# Reading a minibinder's interface with cytochrome b-c1 subunit 7

Near the N-terminus of cytochrome b-c1 complex subunit 7 from Myida, an arginine stands out as a positive charge in a short helix rich in isoleucine, leucine and valine. This protein is our target, and the starting design is a helical minibinder of 91 residues.

Target sequence: MGILSRVVNSIPGLSGLIWRTAEFPKLGLMIHDLYCPIKSPVVKEAIKRLPERVAVERQLRISRAITLGMAHKHLPQEEWMTPEKNVPYMDEAIKQVEREMNLKAQLNEQIYSFKSSNLAISGSLKHALPPSK

Starting binder sequence: SEEDEKVAKISSLVKKAMRLLKRAENGEIGAGDEAAYDESMSLEAEFSKEVREVIEEAGDDDDDEEEEELAELLFSFFRPVLRRILRRILQ

Folding the sequences together gives this model.
Amino acid sequence: MGILSRVVNSIPGLSGLIWRTAEFPKLGLMIHDLYCPIKSPVVKEAIKRLPERVAVERQLRISRAITLGMAHKHLPQEEWMTPEKNVPYMDEAIKQVEREMNLKAQLNEQIYSFKSSNLAISGSLKHALPPSK
Amino acid sequence: SEEDEKVAKISSLVKKAMRLLKRAENGEIGAGDEAAYDESMSLEAEFSKEVREVIEEAGDDDDDEEEEELAELLFSFFRPVLRRILRRILQ
Repeated sequence: MGILSRVVNSIPGLSGLIWRTAEFPKLGLMIHDLYCPIKSPVVKEAIKRLPERVAVERQLRISRAITLGMAHKHLPQEEWMTPEKNVPYMDEAIKQVEREMNLKAQLNEQIYSFKSSNLAISGSLKHALPPSK
Repeated sequence: SEEDEKVAKISSLVKKAMRLLKRAENGEIGAGDEAAYDESMSLEAEFSKEVREVIEEAGDDDDDEEEEELAELLFSFFRPVLRRILRRILQ
């Protein structure tokens, strides 16, 4: 459990406050709609593993949000995303992709000690996960 | 522990921002309130620094995408709060 997760969980009412002050719920977006497949290979692969209905619904929510954002408008308040409507739909796919990438990294480490090149870019934000993120 | 200290520090900054937001909602921050402006800018800078350090530390071997999303959520709280406060000070 990370540091920011502990912060959010330790402050009564913060989750509710974030939901009422943030912009994304007013555009009809779920938290997992905020994941960026361009910046994260894990997310890019995870999206491919979503059930087709979930992936299509995700794209429809994002398309509507872009239209609203370009118009500088929000949905009517009764249509805003809420914690109750929010579904963590990408959790399982992300975990599966991360496990597979870890297994591939372990196998490549065995082969790679033979060849001496290491594409698991470490330390750098730009290269934190270049092959996988 | 260092992790506990970081959690406490960031939690303190978030609570200060929540207090500022409540003051603004109650009409207690008005035009020309230089103290509220300075406090808001200092909070944002301090919060950004602390969160950036957490993300940099976590990026090596944790689920850094989850922590990065939480950072975006927390910033999505701070930005509207600061915007609301600045509007009241500048009007």

All structures and binding effects here are computed, not measured. Each variant makes one mutation in the current lead, the best design so far, and only a predicted improvement is carried forward.

## Binder helices 2 and 3

Is changing the binder's glutamate 69 to glycine deleterious to binding? No, it is predicted to be neutral. Glu69, on helix 3, rests against the target's Ile31, while glycine has no side chain and keeps no lasting contact. The glutamate apparently contributes little overall, and the starting design remains the current lead.

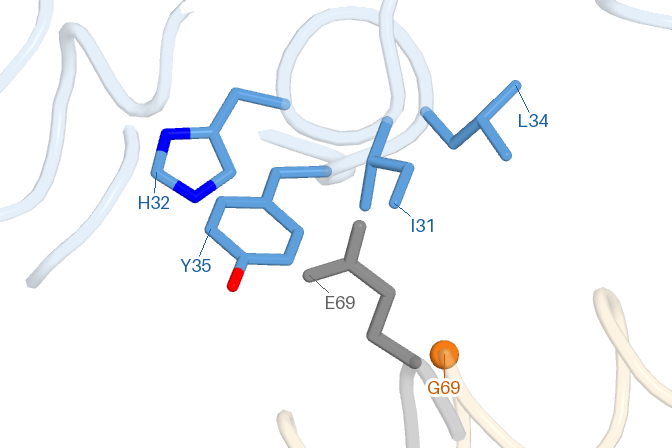
Glutamate 69 to glycine, with the old side chain in gray, the new residue in orange and the target's Ile31, His32, Leu34 and Tyr35 in blue. The close-ups each come from a single predicted structure, whose polar contacts are dashed; the description keeps to bonds found in a majority of the models.

Is there any binding benefit from valine 54 to leucine? The prediction shows no benefit and no harm. Either side chain on helix 2 meets the target's Ile3 and Leu4, suggesting room for an extra carbon but no reward for it. Some contacts change elsewhere, including a new hydrogen bond from binder Glu69 to target His32, but valine stays.

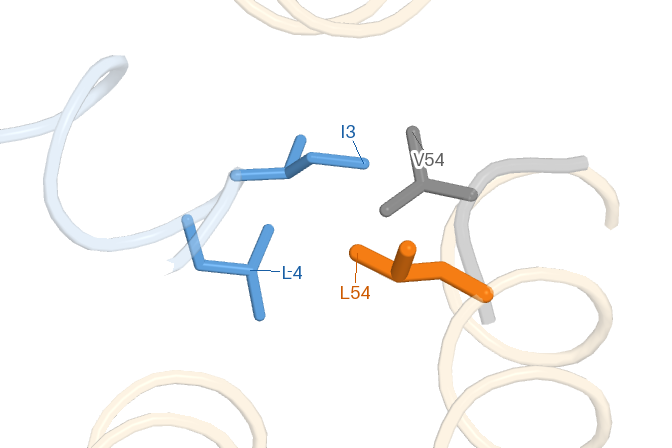
Valine 54 to leucine, beside the target's Ile3 and Leu4.

Does aspartate 64 to glutamine reduce how well the binder holds on? No, the modelled hold is about the same. Neither residue makes a persistent contact with the target from this acidic stretch of helix 3, which may be why the charge is dispensable. The mutation is set aside.

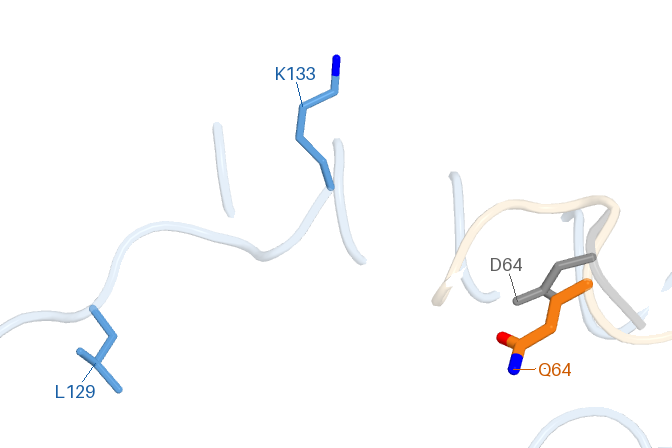
Aspartate 64 to glutamine, with the target's Leu129 and Lys133.

Is leucine 73 to methionine harmful to binding? No, it is computed to be neutral, so leucine remains. From helix 3, both side chains nestle against the target's Ile18, Phe24 and Ile31. Methionine is nonpolar, flexible and close to leucine in size, so it can plausibly fill the same hydrophobic patch.

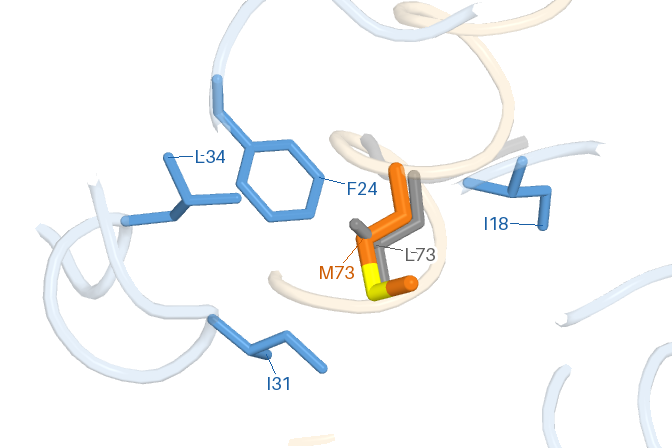
Leucine 73 to methionine, among the target's Ile18, Phe24, Ile31 and Leu34.

Does binding gain anything from glutamate 67 to leucine? Neither gain nor loss is predicted. Glu67 on helix 3 lies against the target's Gly2 and Leu4 and hydrogen-bonds to the backbone of Ile3, Leu4 and Ser5, a classic arrangement for a carboxylate at the start of a helix. Leucine retains only the contact with Leu4. The contacts don't explain why this costs so little, and the current lead keeps its glutamate.

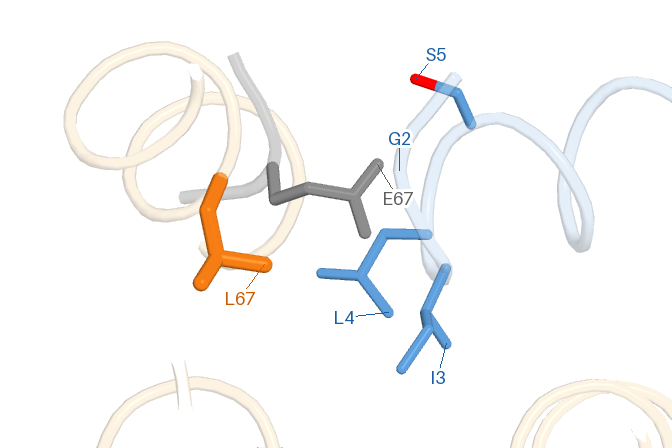
Glutamate 67 to leucine, by the target's Gly2, Ile3, Leu4 and Ser5.

Does leucine 70 to glutamate loosen the binder's hold? No, the predicted hold becomes firmer, and this variant is now the current lead. Both residues touch the target's Leu4 and Ser5 from helix 3. Elsewhere, binder Glu65 now meets target Ile94, and binder Leu74 meets target Val8. Perhaps the position suits a side chain with a carbon stem for packing and a polar tip for facing water.

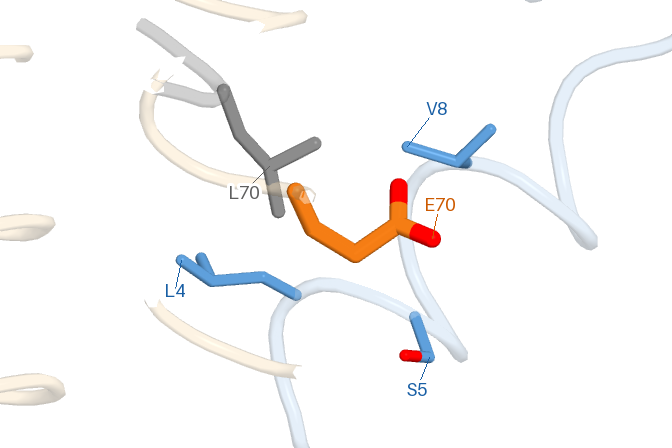
Leucine 70 to glutamate, with the target's Leu4, Ser5 and Val8.

## Around the target's N-terminal helix

Is aspartate 4 to serine deleterious to binding? Yes, it is predicted to be, and aspartate stays. On binder helix 1, Asp4 forms a salt bridge with the target's Arg6. Serine still hydrogen-bonds to that arginine, but a neutral hydroxyl is probably a poor substitute for a negative charge. A new contact between binder Leu21 and target Leu17 does not make up the difference.

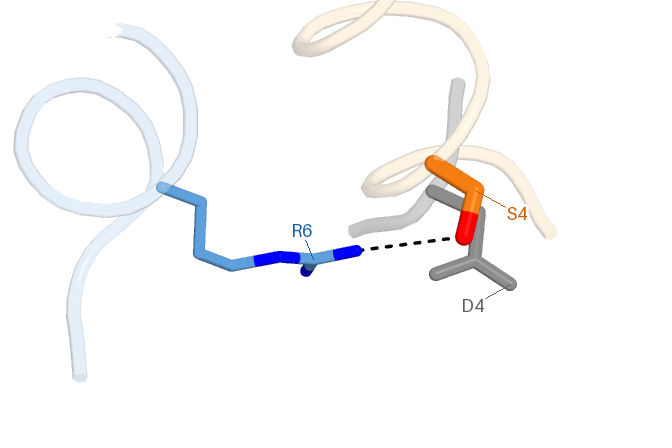
Aspartate 4 to serine, next to the target's Arg6.

Any binding benefit from lysine 15 to tryptophan? No benefit and no harm are expected. Lysine on helix 1 already leans on the target's Ile11, and the much larger tryptophan finds no further partner. The extra aromatic surface seems to go unused, and the mutation is not kept.

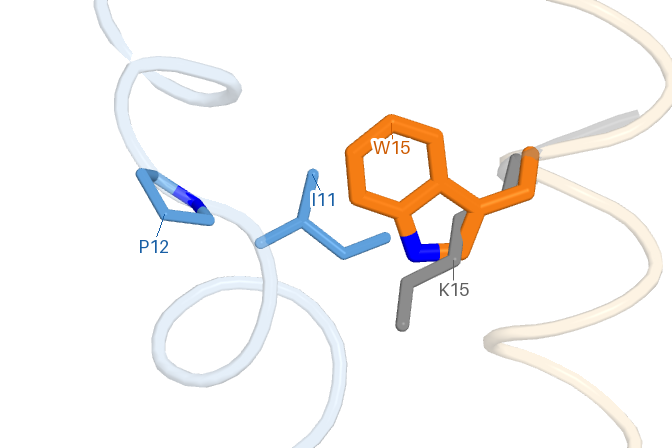
Lysine 15 to tryptophan, near the target's Ile11 and Pro12.

Does glutamate 70 to arginine weaken the hold on the target? No, the computed hold is essentially unaffected, so Glu70 stays. Arginine keeps the contacts with the target's Leu4 and Ser5 and also reaches Val8, while binder Glu65 parts from target Ile94. Since opposite charges do about equally well, the earlier gain over leucine more likely reflects a long, polar side chain than a negative charge.

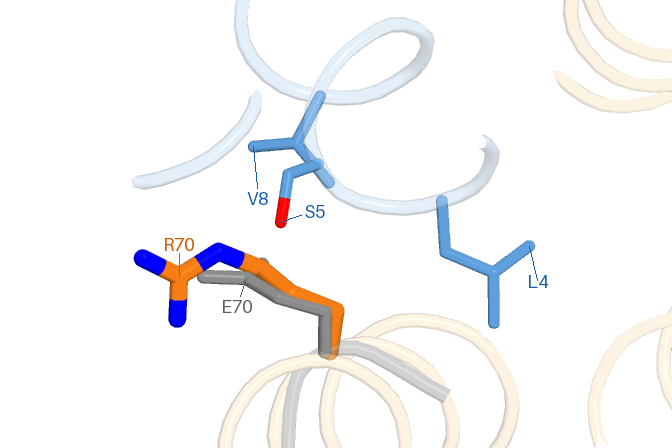
Glutamate 70 to arginine, with the target's Leu4, Ser5 and Val8.

Is glutamate 66 to glutamine bad for binding? No, it is predicted to be advantageous, and it joins Glu70 in the current lead. Glu66 has no stable contact with the target, and glutamine only grazes the target's Ser5, so contacts hardly account for the gain. Removing a charge from this very acidic part of helix 3 might ease repulsion, though the same idea brings nothing at position 64.

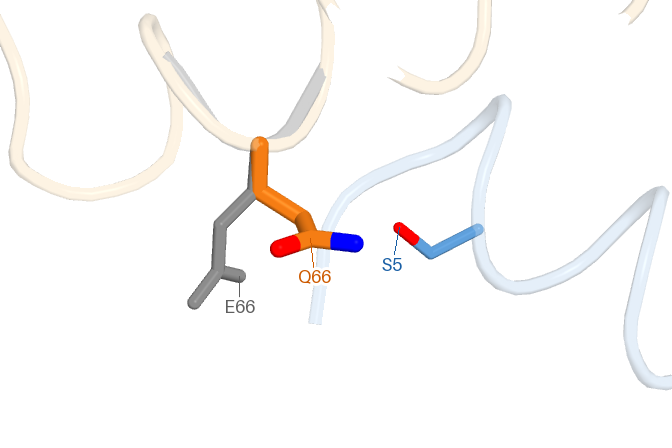
Glutamate 66 to glutamine, near the target's Ser5.

Is anything gained from glutamate 3 to methionine? Nothing: it is a predicted liability and is dropped. Glu3 on binder helix 1 both lies against the target's Ile3 and forms a salt bridge with its Arg6. Methionine preserves only the nonpolar contact. The binder also shifts, loosening helix 1 from the target's Ile3, Leu4 and Val7 while picking up contacts with its Leu14, Leu17 and Tyr35. As at position 4, the likely lesson is that Arg6 favors negatively charged partners.

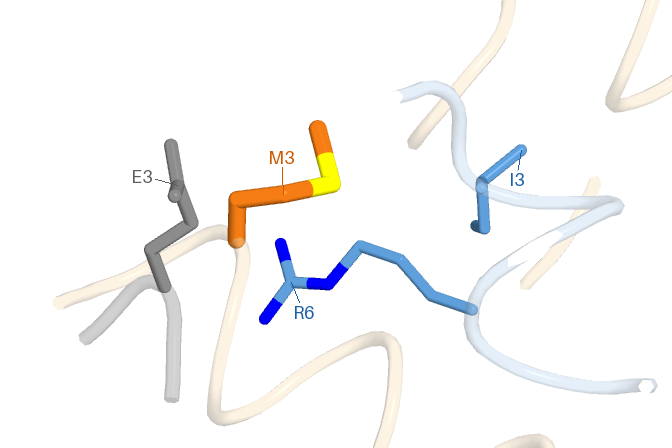
Glutamate 3 to methionine, with the target's Ile3 and Arg6 and the old binder laid onto the new pose.

## The target's surface from Ile11 to Tyr35

Does glutamate 69 to methionine reduce the binder's grip? No, the modelled grip tightens, and Met69 enters the current lead. Before this mutation, Glu69 touches the target's Ile31 and His32 and hydrogen-bonds to the histidine, but it also sits near the like charge of target Asp91. Methionine instead lies against the target's Ile31, Leu34 and Tyr35.

Among other rearrangements, binder Glu25 gains a salt bridge to target Arg20, and binder Glu65 moves from target Lys95 to Ser40 and Val42. Glycine also removes the charge at position 69, with no benefit in the starting design, so added hydrophobic packing is a likelier explanation than charge relief alone.

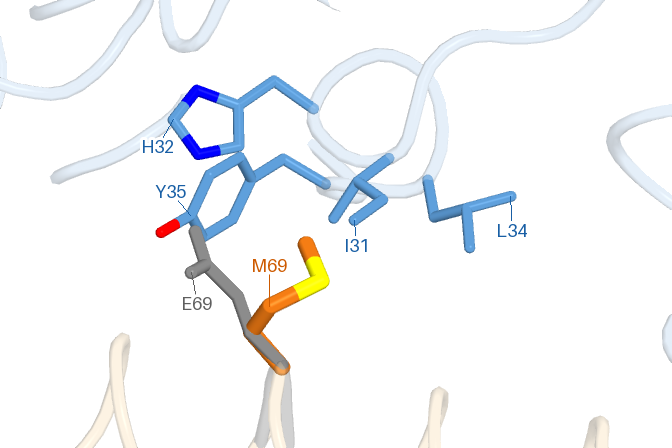
Glutamate 69 to methionine, with the target's Ile31, His32, Leu34 and Tyr35 and the old binder superimposed on the new pose.

Is leucine 73 to isoleucine deleterious? Yes, predicted binding suffers, and leucine is retained. Isoleucine still meets the target's Ile18 and Ile31 but misses Phe24. Although some nonpolar contacts form elsewhere, binder Glu67 loses its hydrogen bonding to target Ser5, and binder Val81 leaves target Thr21. Leucine and methionine both reach Phe24, so the trouble may be isoleucine's shape, with its branch right beside the backbone.

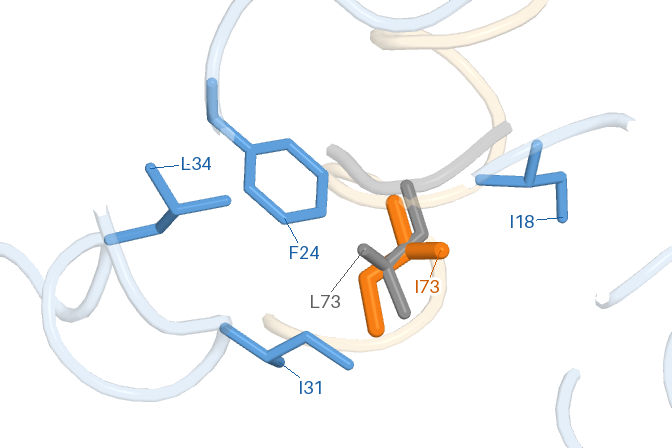
Leucine 73 to isoleucine, among the target's Ile18, Phe24, Ile31 and Leu34.

Any benefit from phenylalanine 77 to methionine? None. It is a large predicted liability, and phenylalanine stays. In the current lead, this ring on helix 3 covers the target's Leu14 and Leu17. Methionine turns instead to the target's Leu4, Ile18, Phe24 and Ile31, and the binder repositions, giving up helix 1 contacts with target Ile3 and Val7. A broad, rigid ring may seat the whole binder in a way a flexible chain cannot, however many neighbors that chain finds.

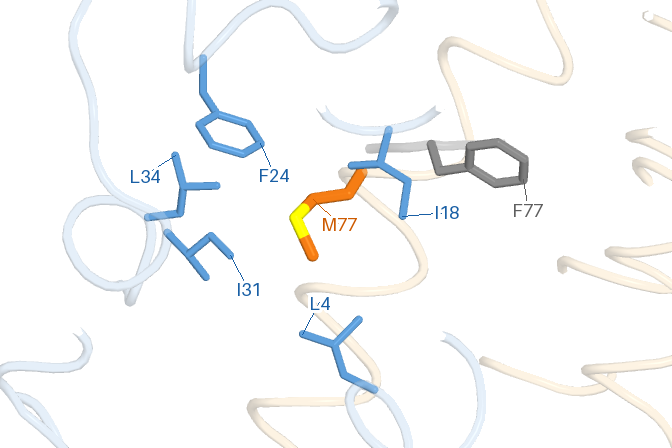
Phenylalanine 77 to methionine, with the target's Leu4, Ile18, Phe24, Ile31 and Leu34 and the old binder overlaid on the new pose.

Does valine 81 to isoleucine lessen the hold on the target? Yes, the computed hold is reduced, so the mutation is discarded. Val81 on helix 3 sits against the target's Thr21, whereas isoleucine contacts its Leu17. Binder Phe77 takes over target Ile18 from binder Leu73, and binder Glu67 loses its hydrogen bond to the backbone of target Ser5. One extra carbon appears enough to disturb the fit along the helix.

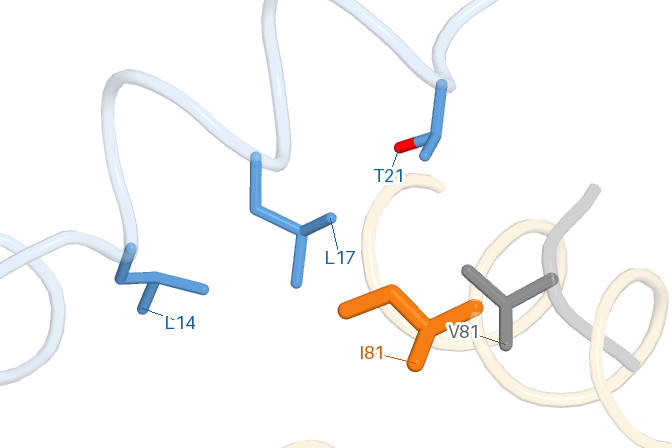
Valine 81 to isoleucine, near the target's Leu14, Leu17 and Thr21.

Is methionine 18 to isoleucine detrimental to binding? No, the prediction is neutral, and methionine remains. Met18 on binder helix 1 spans the target's Ile11 and Leu17. The shorter isoleucine reaches only Leu17, while binder Ser11 gains a hydrogen bond to target Ser10, which may offset the loss.

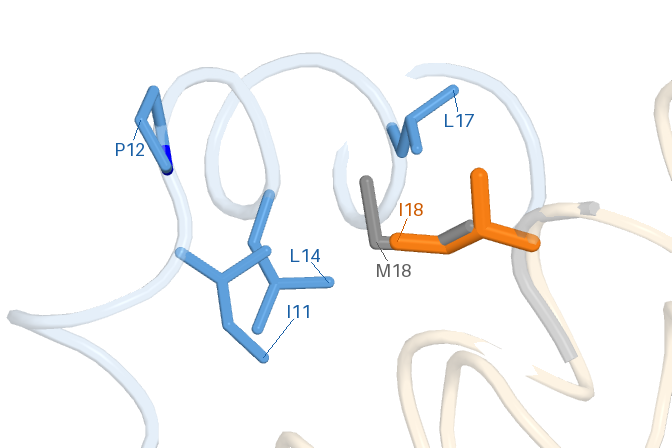
Methionine 18 to isoleucine, with the target's Ile11, Pro12, Leu14 and Leu17.

## The whole interface

The best design carries leucine 70 to glutamate, glutamate 66 to glutamine and glutamate 69 to methionine. It is predicted to bind far better than the starting design, and its interface is modelled with confidence.

Final binder sequence: SEEDEKVAKISSLVKKAMRLLKRAENGEIGAGDEAAYDESMSLEAEFSKEVREVIEEAGDDDDDEQEEMEAELLFSFFRPVLRRILRRILQ

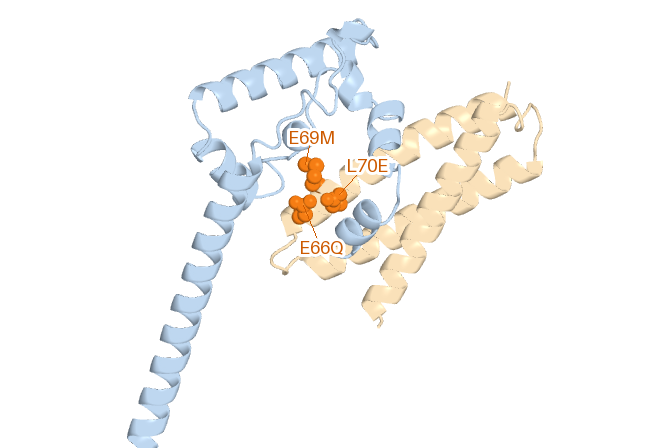
The final complex, with the target in pale blue, the binder in pale orange and the side chains that differ from the start as orange spheres.

What does this target want from a binder? The predictions favor acidic side chains at binder positions 3 and 4, paired with target Arg6, beside a long hydrophobic interface. On helix 3, they favor methionine at 69 against the target's Ile31, Leu34 and Tyr35, leucine or methionine at 73 to reach its Phe24, phenylalanine at 77 over its Leu14 and Leu17, and compact valine at 81 by its Thr21. The binder's Val7, Ile10, Val14 and Val51 also cover nonpolar target residues, though no variant tests them.

Near the target's Ser5, the predictions prefer a long, polar side chain of either charge at binder position 70, and glutamine over glutamate at 66. Binder positions 15, 18, 54, 64 and 67 tolerate the substitutions tried. The changes to avoid, by these predictions, are removing either negative charge facing Arg6, putting isoleucine at 73 or 81, and above all trading the aromatic ring at 77 for methionine.